Q: How does a small helical protein grip a surface that mixes positively charged side chains, polar amides and exposed backbone? The target is Mini-ribonuclease 3 from Oscillospiraceae, and the binder is a 76-residue minibinder.

Target: MLEEIRKSFAGRFLKPSQYSALTLAYIGDCVYELYVRSYLIRQTDYKVNMLHKKATKFVCAKAQAEFYHKIEGMLTEEESAVFHRGRNTKSQPPKNANVSDYRIATGVEALIGYLYLKQEDSRLSQLMEYLFV

Starting binder: PAWLEGLSPKEQRRKLKRERKELRRDLRQLRREKKDNLAEARGDPEIYRQVRANFNEEIAAVKAGLAEVARLLAEQ

In silico complex, binder last:
Amino acid sequence: MLEEIRKSFAGRFLKPSQYSALTLAYIGDCVYELYVRSYLIRQTDYKVNMLHKKATKFVCAKAQAEFYHKIEGMLTEEESAVFHRGRNTKSQPPKNANVSDYRIATGVEALIGYLYLKQEDSRLSQLMEYLFV
Amino acid sequence: PAWLEGLSPKEQRRKLKRERKELRRDLRQLRREKKDNLAEARGDPEIYRQVRANFNEEIAAVKAGLAEVARLLAEQ
Repeated sequence: MLEEIRKSFAGRFLKPSQYSALTLAYIGDCVYELYVRSYLIRQTDYKVNMLHKKATKFVCAKAQAEFYHKIEGMLTEEESAVFHRGRNTKSQPPKNANVSDYRIATGVEALIGYLYLKQEDSRLSQLMEYLFV
Repeated sequence: PAWLEGLSPKEQRRKLKRERKELRRDLRQLRREKKDNLAEARGDPEIYRQVRANFNEEIAAVKAGLAEVARLLAEQ
């Protein structure tokens, strides 16, 4: 199903590395949340308000930074390079946000977007499992 | 800056030098990736221009970070 989405639309197809890091993070944010929501509905039959509360604990910048620290030692050179592209973007963090966490979170989203566009679904799932331990 | 708050001058200098080293490495990697991706895009002028713009924007961001680190180190 996700393969069909990646092929479905007319337009220019850049190679995954050719997209800007902010574009990679844009799609990676969605993919990351899909994993979180998929995990949560498998744990129990939570009501939707509880699903939202639990999801916030995984999708916030602090949680994404903690996730990165769990996986950083297993990243390939190629994967680490994409993470650093996202971390170094000119994004503006929300007011009162931890700037370091926000930069790391953007790096994580860029990495996930990259792996999604490369169709590295097994690798992506392997890394995402560390979010839930 | 917030990521330096509460640190001694010695600790701030250490973190600034570490950040400078990482940004210099990232800049070298970006320049290599720009070269490789532009070579792959040579057959399509519109893609070539887009790829160049994408990498140039990211390189500018890293250079701005290096300039900020240099400014902060000079204030030490």

A: It lays two helices against that surface. All structures and binding outcomes here are computed predictions, not measurements. Each mutant is built on the best design so far, the incumbent, and compared with it. Mutated residues are always the binder's, and the partners they touch are the target's.

Q: Asp26 touches His84 and hydrogen-bonds to Asn88, which Val62 also touches. Is Asp26 to Leu with Val62 to Thr worth synthesizing for tighter binding?

A: No, it is predicted to bind far worse. No reliable bound arrangement emerges, so blaming the loss of aspartate's hydrogen bond is only a guess.

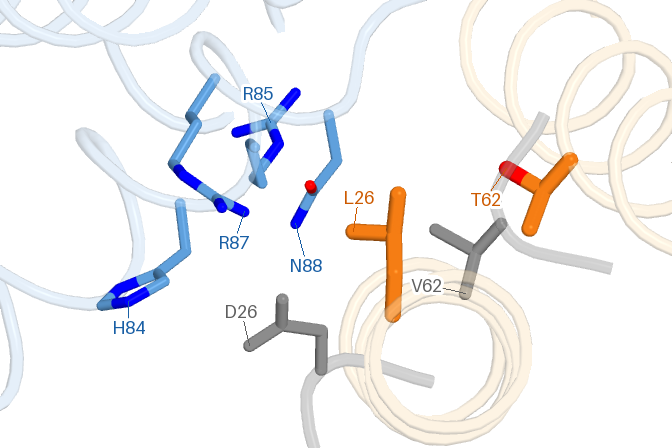
Asp26 to Leu and Val62 to Thr, with old side chains gray, new ones orange, and target His84, Arg85, Arg87 and Asn88 blue. In every panel, a dashed line is a polar contact in that particular model; a bond that most other predictions lack is treated as absent in the text.

Q: Glu22 forms a salt bridge with Arg87, and Gln50 grazes Leu14. Does Glu22 to Arg with Gln50 to His hold on more tightly?

A: Seemingly not; its predicted grip loosens. His50 meets Phe13, while Arg22 puts a positive charge beside Arg87, probably turning attraction into repulsion.

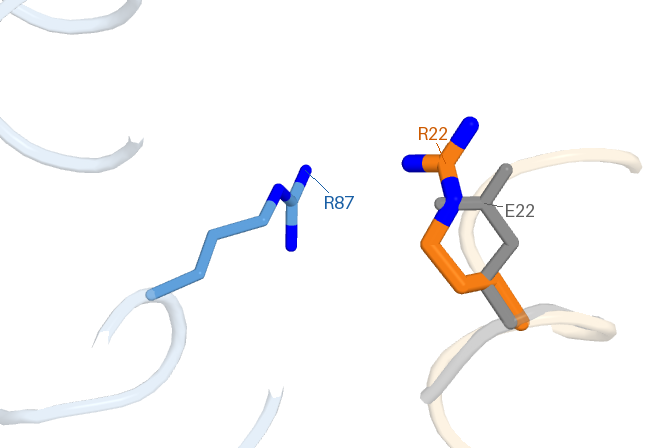
Glu22 to Arg beside target Arg87.

Q: Returning to the pair against target His84 and Asn88, rate Asp26 to His with Val62 to Leu.

A: Harmful, by prediction. His26 still touches His84 and Leu62 touches Asn88, but the hydrogen bond to Asn88 and binder Glu22's salt bridge disappear, plausibly explaining the decline.

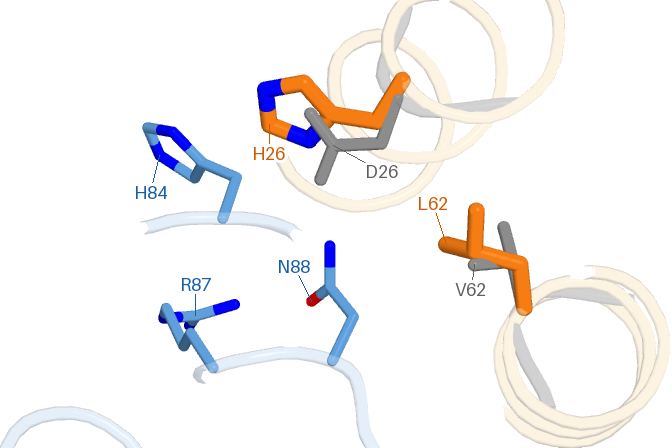
Asp26 to His and Val62 to Leu near target His84, Arg87 and Asn88.

Q: Glu40 pairs with Lys15; Asn54 bonds to Gln18's backbone and touches Ser20. Would Glu40 to Tyr with Asn54 to Gln bind any differently?

A: Yes, more weakly in the model. Both keep their packing but lose their polar bonds, suggesting that contact alone is insufficient here.

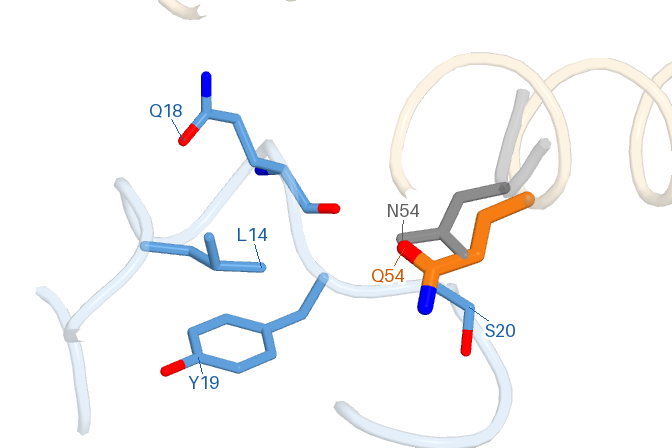
Asn54 to Gln near target Gln18 and Ser20.

Q: Ile47 rests against Arg12 and Leu14, while Gly65 has no steady partner. Does Ile47 to Lys with Gly65 to Asn improve binding?

A: Yes, predicted binding improves, making this the incumbent. Lys47 keeps Leu14 and hydrogen-bonds to Phe13's backbone, while Asn65 grazes Asn88 and Arg103. Binder Asp26 also gains bonds to His84 and Arg87. Either mutation could be responsible.

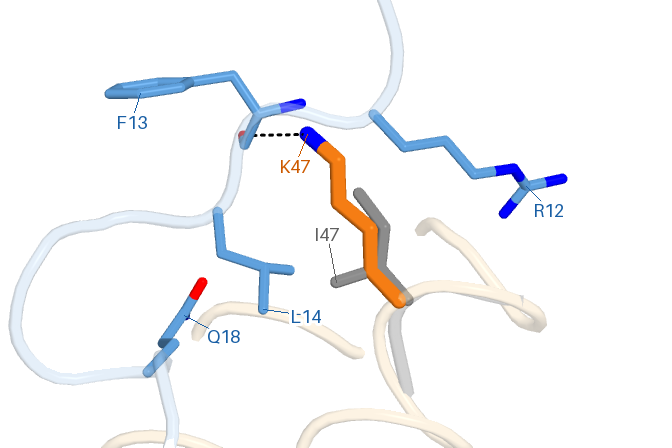
Ile47 to Lys near target Arg12, Phe13 and Leu14.

Q: Glu40 pairs with Lys15, and Ala61 touches Lys90. Is Glu40 to Asp with Ala61 to Asp worth making?

A: Likely so: it is predicted to bind better and becomes the incumbent. Asp40 keeps the salt bridge and hydrogen-bonds to Gln18, as binder Asn37 now does. Asp61 lies against Thr89 and Lys90, bonding to the latter's backbone. Short carboxylates seem to suit these hydrogen-bond donors.

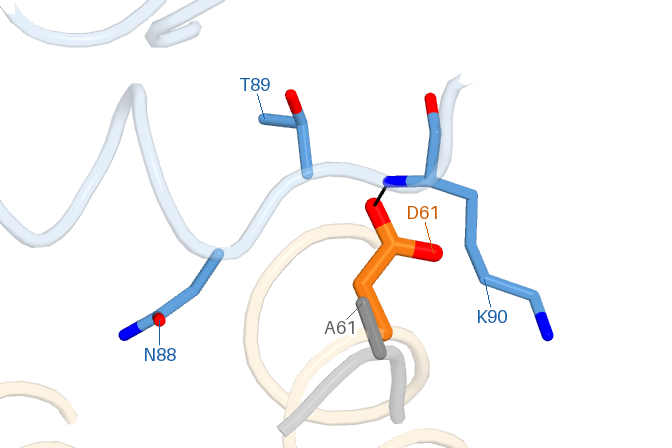
Ala61 to Asp near target Thr89 and Lys90.

Q: Leu30 rests on Arg85, Glu46 grazes Phe13, and Asp61 holds Thr89 and Lys90. Do Leu30 to Glu, Glu46 to Lys and Asp61 to Glu tighten the grip?

A: Seemingly not; the modelled grip loosens greatly. Yet Glu30 gains a salt bridge to Arg85, Lys46 meets Phe13, and Glu61 keeps aspartate's partners. The contacts do not explain this result.

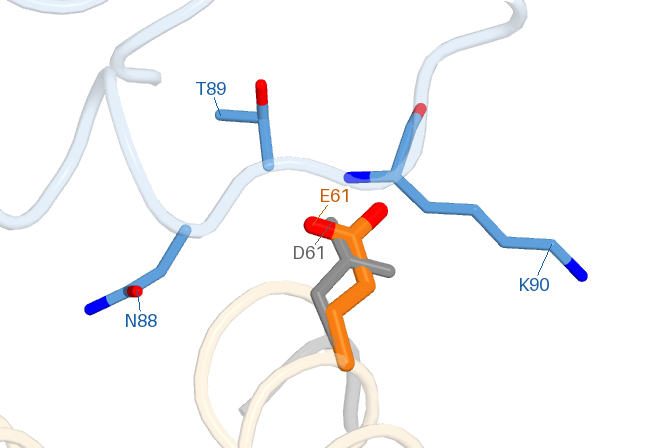
Asp61 to Glu near target Thr89 and Lys90.

Q: Asp40 bonds to Lys15 and Gln18, and Asn54 to Gln18's backbone. Rate Asp40 to Asn with Asn54 to Asp.

A: Very harmful, by prediction, with no dependable complex to inspect. Chemically, Asn40 cannot form a salt bridge, and Asp54's side chain cannot donate a hydrogen bond to a backbone carbonyl; either could matter.

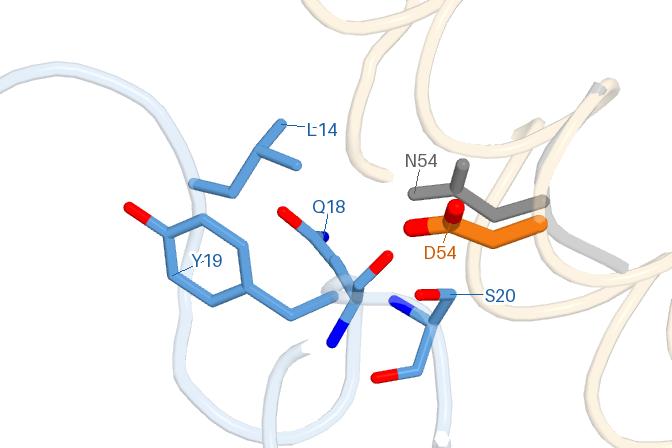
Asn54 to Asp, overlaid on the incumbent's pose, near target Gln18 and Ser20.

Q: Leu30 touches Arg85, Ala64 touches Lys90, and Arg71 has no steady partner. Would Leu30 to Tyr, Ala64 to Asp and Arg71 to Glu change binding?

A: Essentially no change is predicted, so the incumbent stays. Tyr30 adds hydrogen bonds to Asn88 and His84's backbone, and Glu71 remains free. Asp64 only brushes Lys90, which binder Asn65 and Glu68 now engage. The new bonds may merely repay the cost of shedding water.

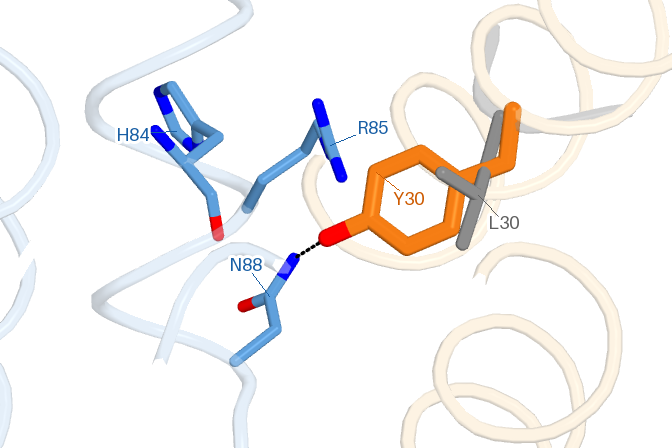
Leu30 to Tyr near target His84, Arg85 and Asn88.

Q: Glu22 touches His84 and pairs with Arg87; Ala41 lacks a steady contact. Does Glu22 to Met with Ala41 to Val improve on the incumbent?

A: Yes, computed binding improves, and both mutations carry forward. Met22 lies against His84 and Arg87, Val41 grazes Gln18, and binder Lys47 and Val51 gain packing against Arg12 and Leu14, respectively. Methionine's flexible nonpolar chain may outweigh the lost salt bridge, though its effect is not isolated.

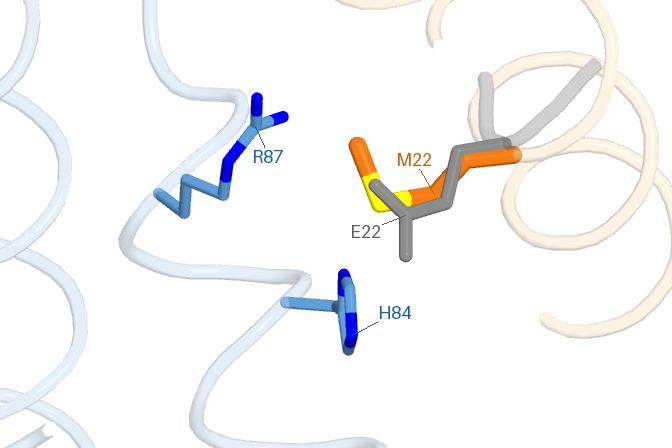
Glu22 to Met beside target His84 and Arg87.

Q: Met22 covers His84 and Arg87, Asp40 holds Lys15 and Gln18, and Asn65 now bonds to Asn88's backbone. Are Met22 to Glu, Asp40 to Glu and Asn65 to Gln worth making together?

A: No, weaker binding is expected. Glu22 regains its salt bridge, Glu40 keeps the same partners, and Gln65 adds a bond to Arg103. However, methionine's packing goes, as do binder Asp26's bond to His84 and Asp61's contact with Thr89, perhaps outweighing the gains.

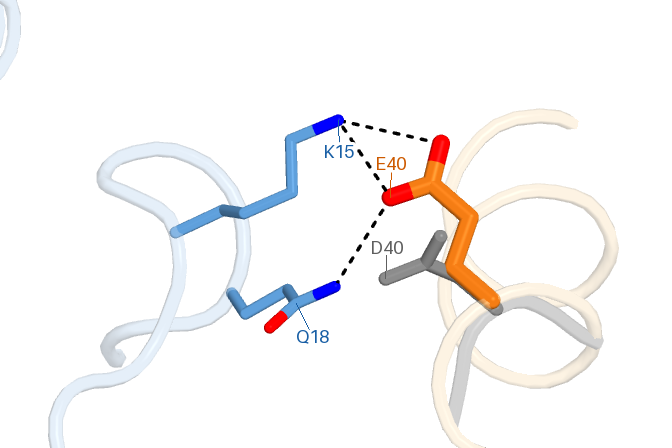
Asp40 to Glu near target Lys15 and Gln18.

Q: Lys17 has no steady partner, Gln29 grazes Ala81, and Leu30 touches Arg85. Do Lys17 to Leu, Gln29 to Thr and Leu30 to Tyr hold the target more tightly?

A: Seemingly not; the predicted grip stays similar, and none is kept. Leu17 and Thr29 add no contacts. Tyr30 again makes hydrogen bonds, to Asn88 and the backbone of His84 and Arg85, without evident benefit.

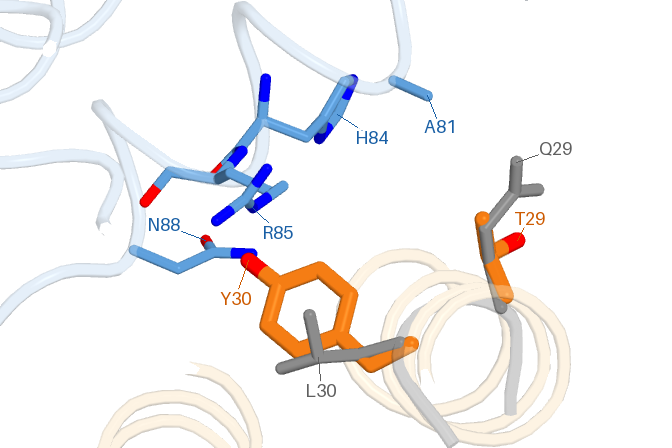
Leu30 to Tyr and Gln29 to Thr near target Ala81, His84, Arg85 and Asn88.

Q: Gln29 and Val41 only brush Ala81 and Gln18, respectively. Rate Gln29 to Ile with Val41 to Leu.

A: Neutral, by prediction, so the incumbent stands. Ile29 stays peripheral. Leu41 presses against Gln18, but binder Asn37 and Asn54 lose their hydrogen bonds to that residue, possibly an even trade.

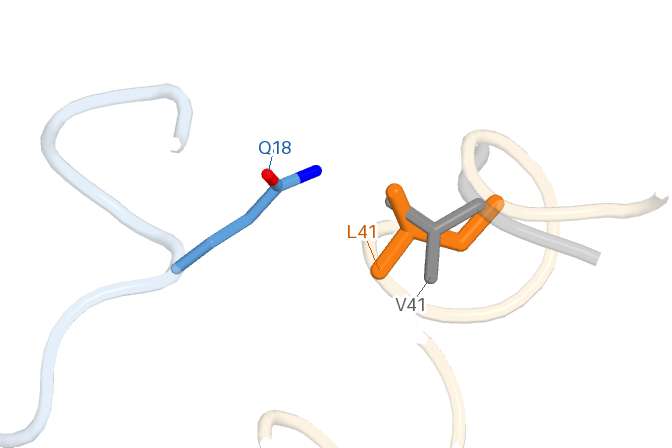
Val41 to Leu beside target Gln18.

Q: Ala2, in a loop, has no steady partner; Gln29 grazes Ala81, and Glu33 grazes Ala81 and Arg85. Would Ala2 to Glu, Gln29 to Thr and Glu33 to Leu bind differently?

A: Yes, more strongly in the model, and this mutant becomes the incumbent. Glu2 settles against Asn98 and Val99, hydrogen-bonding to the former and to the latter's backbone. That foothold is a plausible cause, since Thr29 and Leu33 scarcely reach the target, but the mutations share the credit.

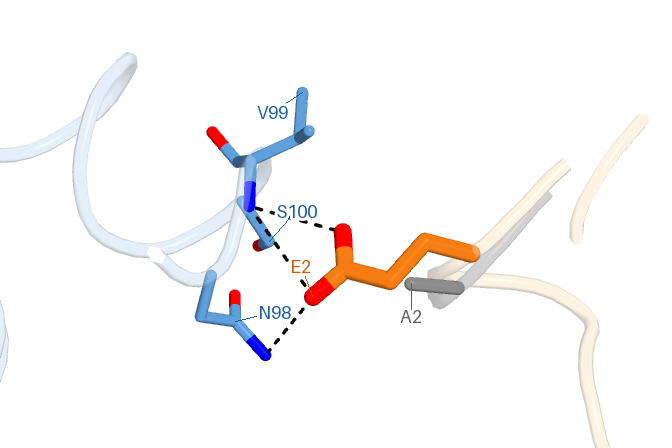
Ala2 to Glu near target Asn98, Val99 and Ser100.

Q: Leu23 brushes Asn88, while Glu58 bonds to Ala21's backbone and pairs with Arg85. Does Leu23 to Lys with Glu58 to Tyr improve binding?

A: No, predicted binding declines sharply, and the binder cannot be placed with confidence. A bulky, neutral tyrosine probably cannot fill glutamate's double role, though Lys23 may also hurt.

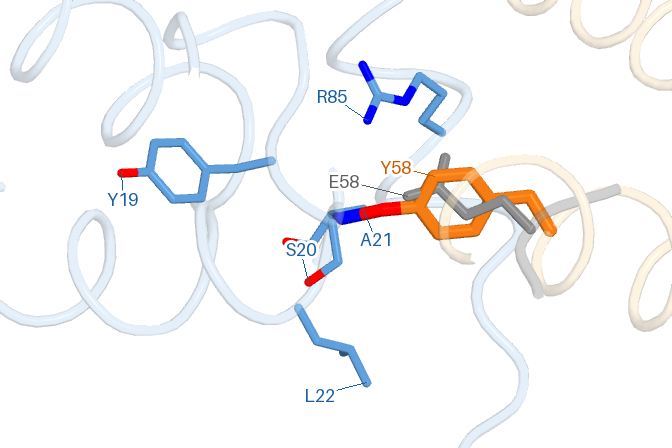
Glu58 to Tyr near target Ala21 and Arg85.

Q: Leu30 touches Arg85, Asn37 bonds to Ser17 and Gln18, and Asp40 to Lys15 and Gln18. Is a mutant with Leu30 to Gln, Asn37 to Tyr and Asp40 to Trp worth synthesizing?

A: No, it is expected to bind worse. Gln30 still touches Arg85, and Tyr37's backbone bonds to Gln18. The rings, however, replace side-chain hydrogen bonds and a salt bridge with packing, probably a poor exchange on this polar patch.

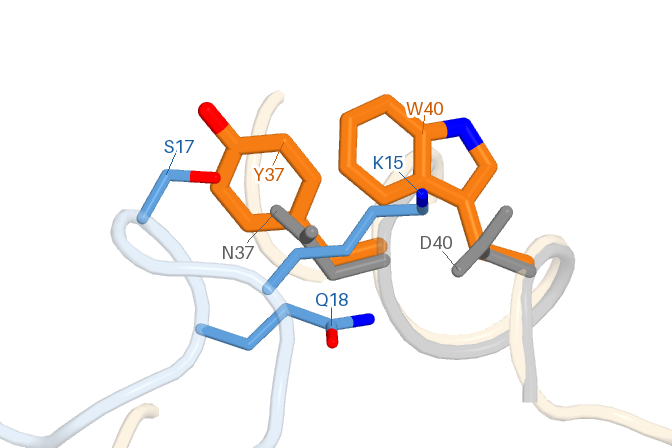
Asn37 to Tyr and Asp40 to Trp near target Lys15, Ser17 and Gln18.

Q: Glu2 holds Asn98 and Val99, and Leu33 grazes Arg85. Does Glu2 to Arg with Leu33 to Phe grip more tightly?

A: Seemingly not; the computed grip is similar, and the incumbent remains. Arg2 keeps Val99 and bonds to the backbone of Pro94, Lys95 and Ala97, while Phe33 meets Ala81. This stretch of target apparently offers partners for either charge.

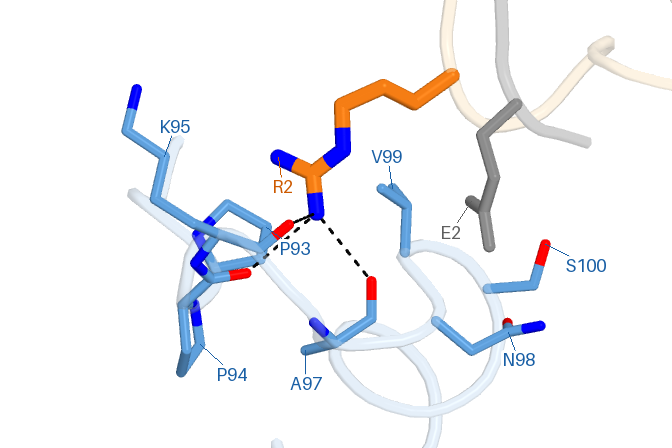
Glu2 to Arg near target Pro94, Lys95, Ala97, Asn98 and Val99.

Q: Glu19 pairs with Arg87 and Arg103, Asn54 bonds to Gln18's backbone, and Glu58 holds Ala21 and Arg85. Rate Glu19 to Asp, Asn54 to Asp and Glu58 to Gln.

A: Very harmful, by prediction. Asp19 loses both arginines, presumably for lack of reach. Asp54 retains only Ser20, and Gln58 only a hydrogen bond to Arg85. The lost salt bridges and backbone bonds probably add up.

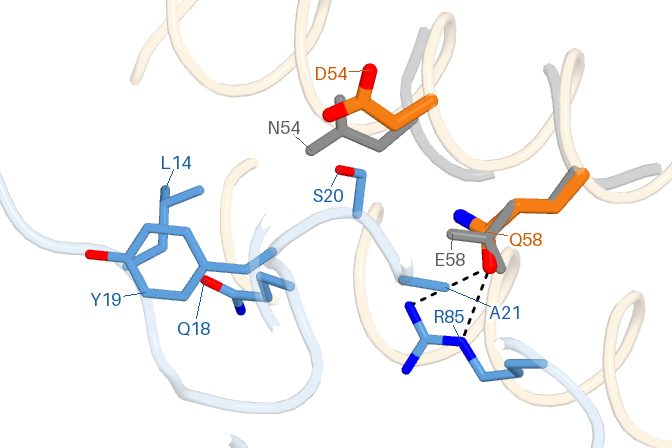
Glu58 to Gln and Asn54 to Asp near target Gln18, Ser20, Ala21 and Arg85.

Q: Which design is best overall?

A: The one carrying Ala2 to Glu, Glu22 to Met, Gln29 to Thr, Glu33 to Leu, Glu40 to Asp, Ala41 to Val, Ile47 to Lys, Ala61 to Asp and Gly65 to Asn. It is predicted to bind far better than the start, with a confidently modelled interface.

Final binder: PEWLEGLSPKEQRRKLKRERKMLRRDLRTLRRLKKDNLADVRGDPEKYRQVRANFNEEIADVKANLAEVARLLAEQ

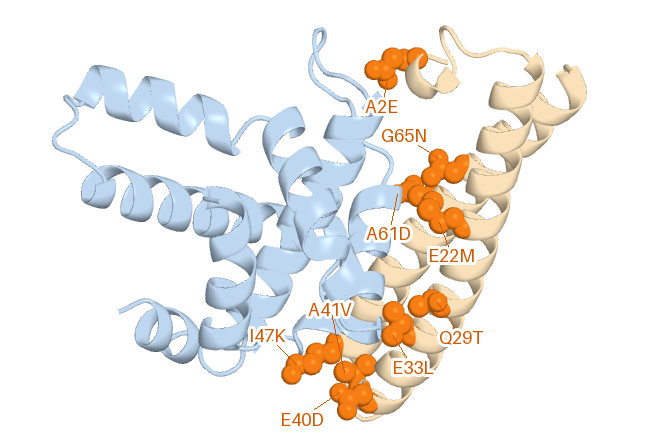
The final complex, with the target pale blue, the binder pale orange, and side chains that differ from the start as orange spheres.

Q: What does this target want from a binder?

A: The predictions favor well-placed acids facing its positive charges: binder Glu19 at Arg87 and Arg103, Asp40 at Lys15, and Glu58 at Arg85. They also favor compact hydrogen-bonding side chains at binder positions 26, 37, 54, 61 and 65, several of which reach target backbone. Nonpolar packing comes from binder Met22, Leu30, Val51, Phe55 and Val62, joined by Lys47's chain against Leu14, while a long charged residue at position 2 extends the interface to Val99.

Because the mutations come in groups, individual preferences remain inferences. Still, the predictions argue against a positive charge at binder position 22, aromatic rings at 37 and 40, and replacing Asp26, Asn54 or Glu58. Extra hydrogen bonds or salt bridges alone do not guarantee better predicted binding.